Tuning a nanobody against a Nocardioides HEAT repeat protein

The target is a HEAT repeat domain-containing protein from Nocardioides sp. KC13, possibly just one domain of it. The site is a mostly helical surface with adjoining loops, mixing hydrophobic and charged side chains. All structures and binding effects described here came from a prediction model, with no laboratory testing.

Target sequence: MIATATELLGLLADESPESVRRIRHDTAPAEVWLEVLQRAPEHADTVALNKALPLTVLRVLAKSEDSRVRFAVVQKKRLSSDLLTQLATDPDEGIRLAVAEHRNTAQSTLRTLATDSWDRVRDAAERRLEDKSGS

Starting nanobody, numbered sequentially along the chain: QVQLVESGGGLVQAGGSLRLSCAASGITIGFYDMGWYRQAPGKERELVAGILPMSSLKYYADSVKGRFTISRDNAKNTVYLQMNSLKPEDTAVYYCAATRTLDDDLDYWGQGTQVTVSS

Modelled complex:
């Protein structure tokens, strides 16, 4: 567990394999992540790679101007359906494709993606709607 | 068919420099943990340096920190290792590796390039 922003900044500066493992896997309070994002916004792409980020932190990262950060968010397996619905309108087509393929995407969101401008997104959404309609 | 092709190895005197390159095909390196590993005769393969996917964060073994720099050029799909202040103990075969941390344990390895540092 990472307890403070100072500790996390120290791990980010340490540049060791052990510090990187902790950055990727340790839990931390939401305020620790959010403080680091304010003090060191250049690390947002690394913070987004942590596997235990709280939903409040994911919501902030989902609004990043850096599509790499938003793409890391959409890859989280336990993303909420409302955040997926938000990401379904992302300007980056790769992010919209990831939403169409995500297990937690709501059926109504898939219907919207089935009308997407990019055929890869439409096809992915249609496959998911066909799988779900068997219920 | 993922390929990682290392180049830039060779013989160099202690204190010298080399730059290793790892050209990748069949993957987009920005989505992988890219790393350099080395294996000296009679020793286990060890991590030298790594760079995180979609990130500028780099990490190094203690033995090379301050002397080696890993970098990535996404446009050329290539990872580099700049090796400065080389020592005889840096003599090893150097391997490029790609691990996809988002999808678990898929590892890709290059064939290796020999680096020999003479005293």
């Amino acid at each position: 567990m990472i307890a403070t922003a100072t500790e996390l900044l120290g791990l980010l500066a340490d540049e060791s394999p052990e510090s990187v493992r902790r950055i990727r896997h340790d839990t931390a309070p939401a305020e620790v992540w959010l403080e680091v994002l304010q003090r060191a916004p250049e690390h947002a792409d690394t913070v987004a790679l942590n596997k235990a980020l709280p939903l409040t932190v994911l919501r902030v990262l989902a609004k990043s101007e850096d599509s790499r950060v938003r793409f890391a968010v959409v890859q989280k397996k336990r993303l909420s359906s409302d955040l997926l619905t938000q990401l379904a309108t992302d300007p980056d087509e790769g992010i919209r494709l990831a939403v169409a393929e995500h297990r937690n995407t709501a059926q109504s969101t898939l219907r919207t993606l089935a009308t997407d401008s990019w055929d890869r997104v439409r096809d992915a959404a249609e496959r998911r709607l066909e799988d779900k309609s068997g219920s | 068919q993922v390929q990682l092709v290392e180049s830039g190895g060779g013989l160099v005197q202690a204190g010298g420099s080399l730059r290793l390159s790892c050209a990748a095909s069949g993957i987009t390196i920005g989505f992988y943990d890219m790393g350099w590993y080395r294996q000296a005769p009679g020793k286990e393969r060890e991590l030298v340096a790594g760079i995180l996917p979609m990130s500028s964060l780099k990490y190094y073994a203690d033995s090379v920190k301050g002397r080696f720099t890993i970098s990535r050029d996404n446009a050329k799909n290539t990872v580099y290792l700049q090796m400065n202040s080389l020592k005889p103990e840096d003599t090893a075969v150097y391997y490029c590796a790609a691990t996809r941390t988002l999808d678990d344990d898929l590892d890709y390895w290059g064939q290796g390039t020999q680096v020999t540092v003479s005293s």

Initially, the binder's CDR2 residues from L52 to Y59 lay across target L12, V20, L49 and their neighbours. In CDR1, F31 rested on target F71 and D33 formed a salt bridge with target R24, while framework L47 touched target P17. Each trial altered the binder and was compared with the incumbent, the best design so far.

Trial 1 was L57→K in CDR2, and computed binding went up. Leucine had packed against target L12 and T46. Lysine kept T46, reached V20 and hydrogen bonded to the backbone of target L12 and D14. Its long carbon stem and amine tip probably suited a greasy spot edged by backbone carbonyls. Nearby, binder Y60 gained packing on target E15, while Y59 left E15 and S16, and K65 lost its hydrogen bond to target D14. The swap was kept.

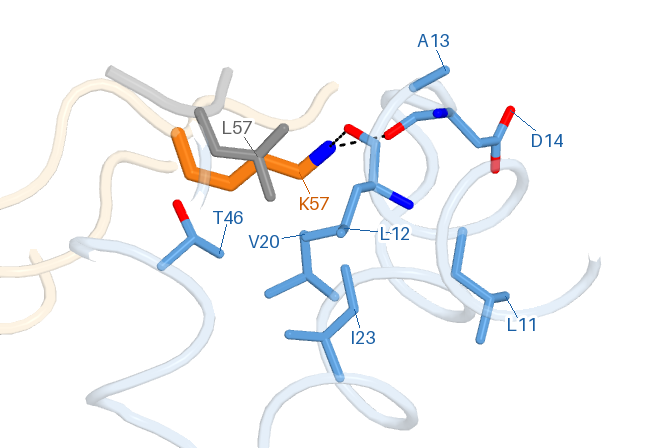
L57→K beside target L12, D14, V20 and T46, with the old side chain gray, the new one orange and target residues blue. Dashes in these pictures mark polar contacts in a single prediction; the description keeps to bonds found in a majority of the models.

Trial 2 combined P53→I/K57→Q in CDR2, and the modelled interaction got much weaker. Binder P53 had rested on target L49, and K57 had supplied the backbone hydrogen bonds. No reliable pose emerged, so the new contacts were unknown and neither swap could be blamed alone.

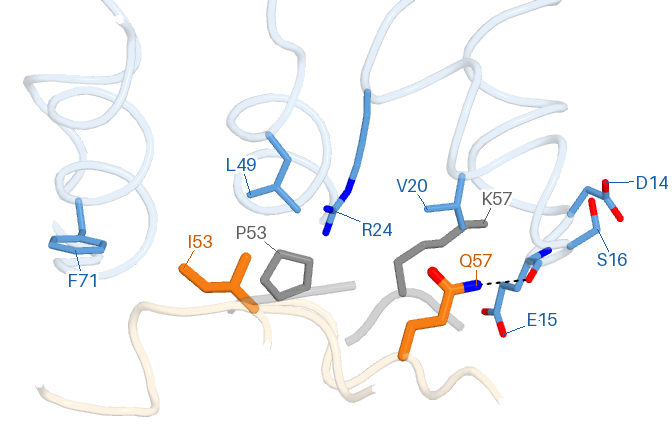
P53→I/K57→Q with target D14, V20, R24 and L49.

With P53→V/K57→Q in trial 3, computed binding fell sharply, again without a trustworthy pose. Losing proline's rigidity, losing lysine's charge and reach, or both could have been responsible. K57 and P53 stayed.

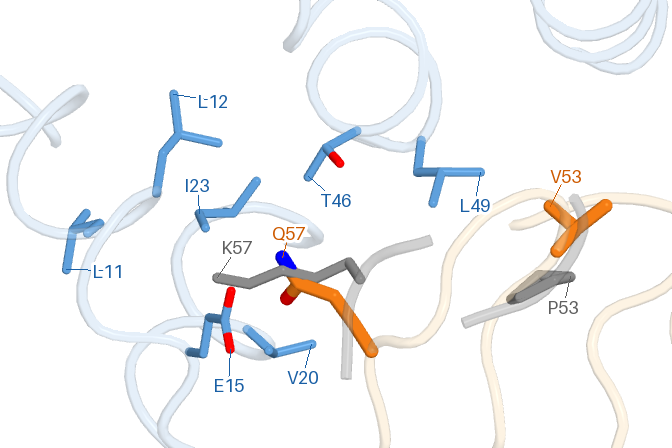
P53→V/K57→Q with target L12, V20, T46 and L49.

Trial 4, K57→G, was expected to be a far weaker binder and could not be placed confidently. Glycine offers neither the packing of leucine and lysine nor the latter's amine, so the spot beside target V20 and T46 seemed to need filling.

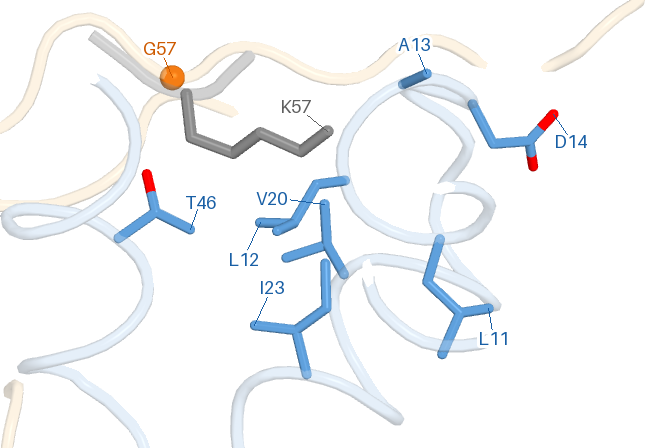
K57→G near target L12, D14, V20 and T46.

In trial 5, M54→L in CDR2 made the modelled interaction stronger. Both side chains packed on target F71 and A72, and binder S56 gained a backbone hydrogen bond to target D45. Leucine is less flexible than methionine and may have seated the loop better on this hydrophobic patch. This became the incumbent.

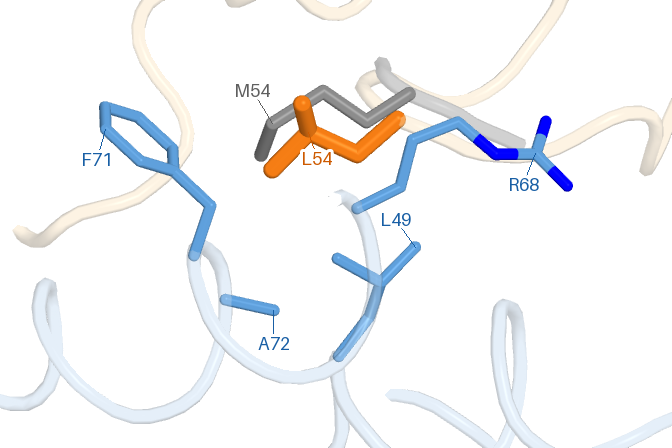
M54→L next to target L49, R68, F71 and A72.

Trial 6 tried S56→T in CDR2, and computed binding went down. The backbone hydrogen bond to target D45 gave way to a glancing contact, and binder S55 lost its hydrogen bond to target T46. Threonine's extra methyl group plausibly nudged the loop out of position.

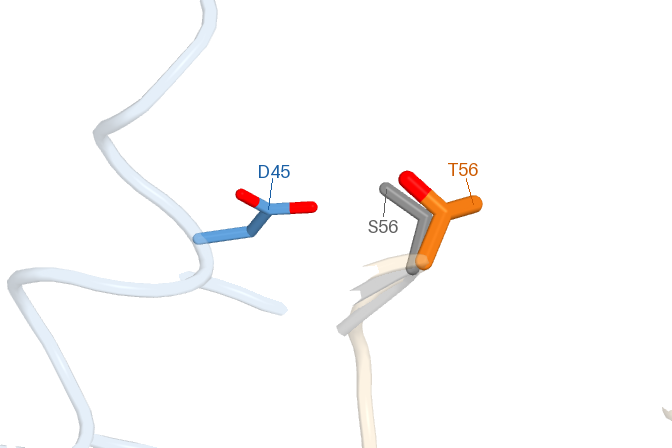
S56→T beside target D45.

P53→D, in trial 7, left the modelled interaction far weaker, with no dependable pose. By then the proline only brushed target R24 and L49, so lost contacts explained little. Together with the isoleucine and valine trials, this suggested that proline held CDR2 in shape, although a charge beside L49 could also have hurt.

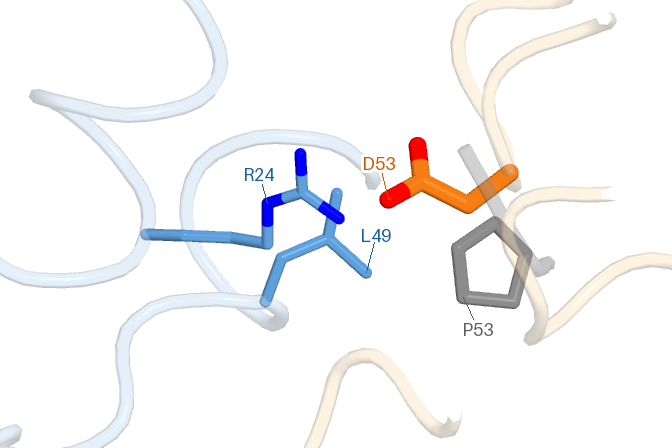
P53→D with target R24 and L49.

Trial 8 made the CDR2 swap L52→I, and computed binding dropped steeply. Leucine had nestled among target V20, R24 and L49, whereas the variant had no convincing pose. Isoleucine is the same size but branches closer to the backbone, so shape probably mattered beyond hydrophobicity.

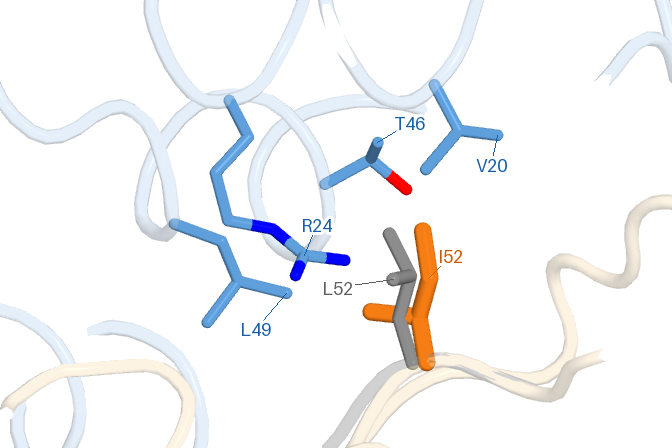
L52→I among target V20, R24, T46 and L49.

Trial 9 put L102→F into CDR3, and computed binding stayed about level. Leucine had touched target Q75, and the larger ring also reached L49 and A72. However, binder S56 lost its backbone hydrogen bond to target D45, perhaps cancelling the gain. The incumbent stood.

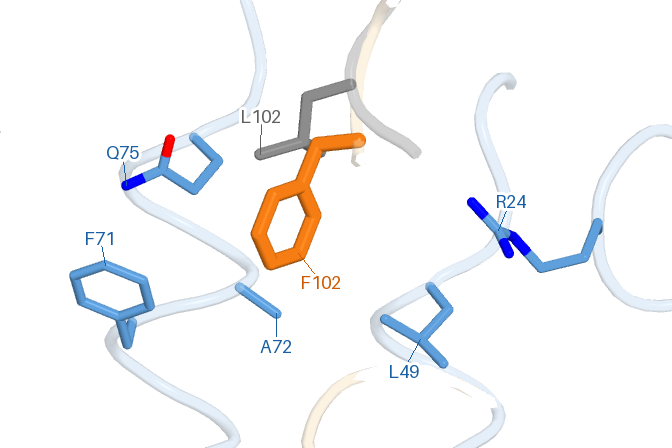
L102→F with target L49, A72 and Q75.

Trial 10, T101→G/L102→K in CDR3, was expected to be a stronger binder. Binder T101 had grazed target R24 and K51, and glycine made no consistent contact. Lysine gave up the packing on target Q75 and only skimmed K51, while binder D103 came off target K77. These losses did not explain the gain, and neither swap was tested alone. Both were carried forward.

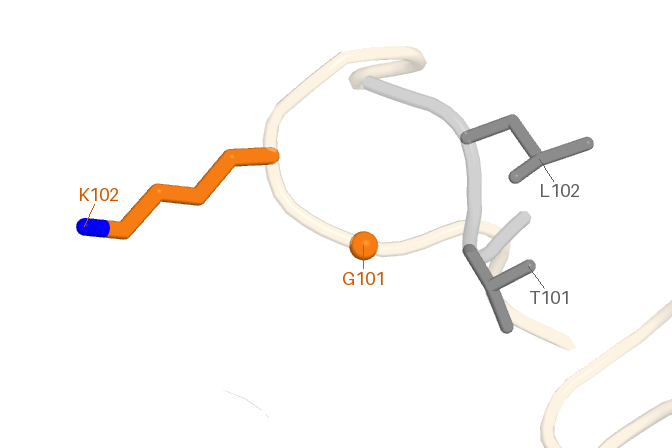
T101→G/L102→K with the old binder laid onto the new pose and no target residue near enough to draw.

Trial 11 repeated L52→I on the new incumbent, and the modelled interaction again got much weaker. No credible pose replaced leucine's fit against target V20, R24 and L49, so the altered CDR3 had not relaxed this preference.

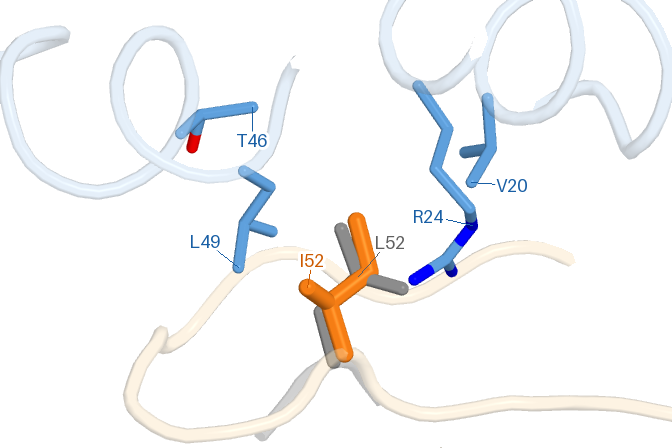
L52→I with target V20, R24, T46 and L49.

After S55→G in CDR2, trial 12, computed binding went down. Serine had packed on target D45 and hydrogen bonded to T46, whereas glycine hardly met D45. Binder S56 also lost its backbone hydrogen bond to D45. A new one from binder L54 to target R68 apparently did not compensate.

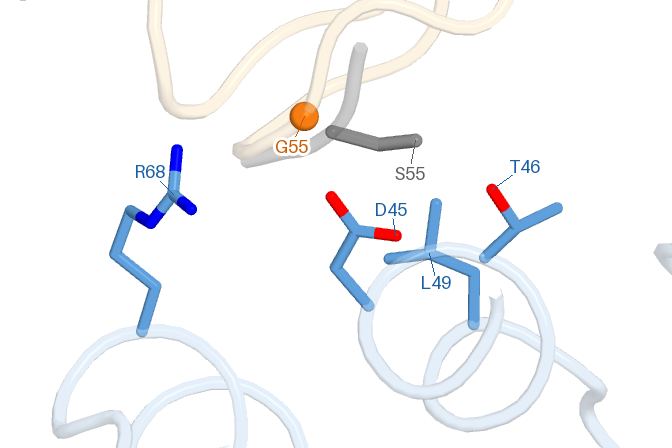
S55→G near target D45, T46, L49 and R68.

Trial 13, S55→T, was expected to be a much weaker binder. Threonine packed on target D45 and L49, and binder P53 regained L49, but the hydrogen bonds from position 55 to T46 and from S56 to D45 disappeared. Since glycine lost them too, the position seemed to need a hydroxyl without added bulk.

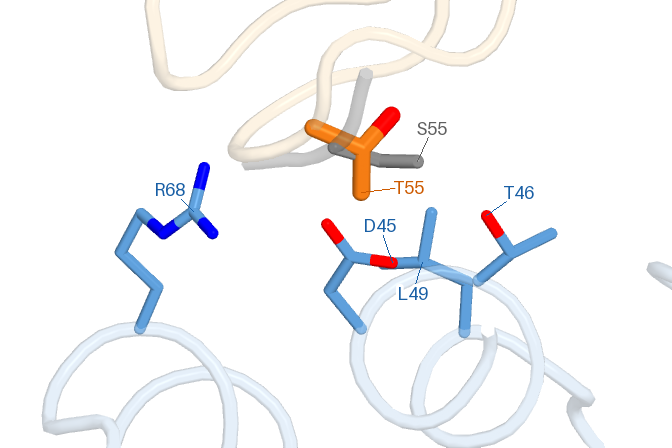
S55→T near target D45, T46, L49 and R68.

Trial 14 introduced G30→L in CDR1, and computed binding rose. Neither residue touched the target consistently. Elsewhere, binder L54 gained packing on target R68, though the binder's framework R72 also came near that like charge. The benefit was presumably indirect, perhaps from a stiffer CDR1. The swap joined the incumbent.

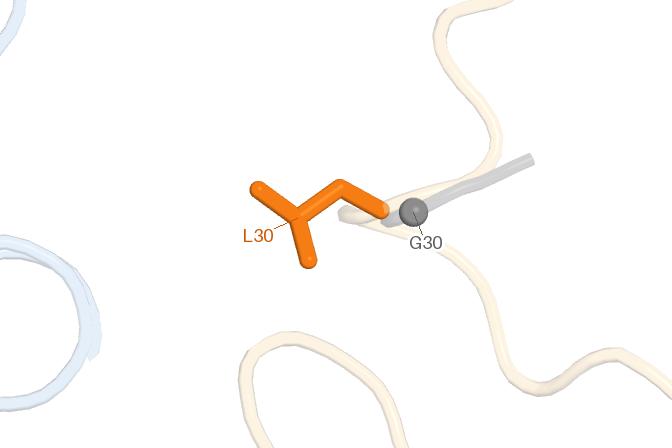
G30→L, with no target residue close enough to show.

In trial 15, D33→S in CDR1 weakened the modelled interaction. The salt bridge to target R24 shrank to a faint contact, and binder L54 lost its packing on target R68. A short, neutral serine was probably a poor partner for arginine, and D33 stayed.

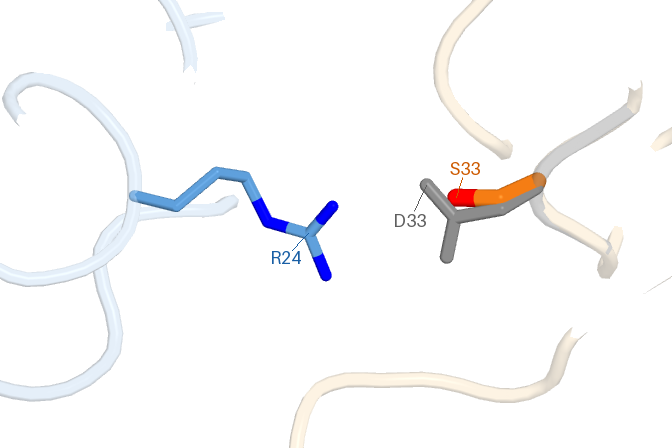
D33→S beside target R24.

The best design came from trial 14 and carried G30→L/M54→L/L57→K/T101→G/L102→K. It was expected to be a far stronger binder than the start, and its interface was confidently modelled.

Final sequence: QVQLVESGGGLVQAGGSLRLSCAASGITILFYDMGWYRQAPGKERELVAGILPLSSKKYYADSVKGRFTISRDNAKNTVYLQMNSLKPEDTAVYYCAATRGKDDDLDYWGQGTQVTVSS

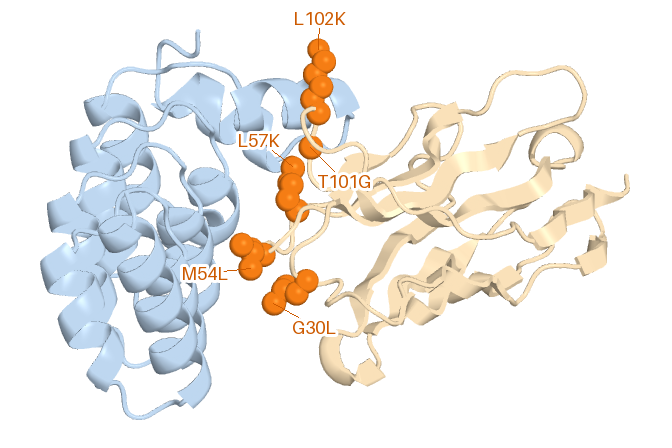
The final complex, with the target pale blue, the binder pale orange and side chains that differ from the start as orange spheres.

For this target, the predictions favored an interface carried by CDR2. That meant binder L52 against target V20, R24 and L49, L54 on target R68, F71 and A72, and proline between them. Small serines at binder 55 and 56 suited target T46 and D45, and K57 reached the backbone of target L12 and D14. Acidic binder D33 paired with target R24. Binder F31 on target F71, L47 and Y59 around target P17, Y60 at target E15 and K65 at target D14 completed the interface but were never varied.

The predictions went against beta-branched residues at binder 52, 55 and 56, glycine at 55 or 57, aspartate at 53 and serine at 33. Extra packing from CDR3 brought no computed gain, while the favored designs tended to preserve CDR2's hydrogen bonds.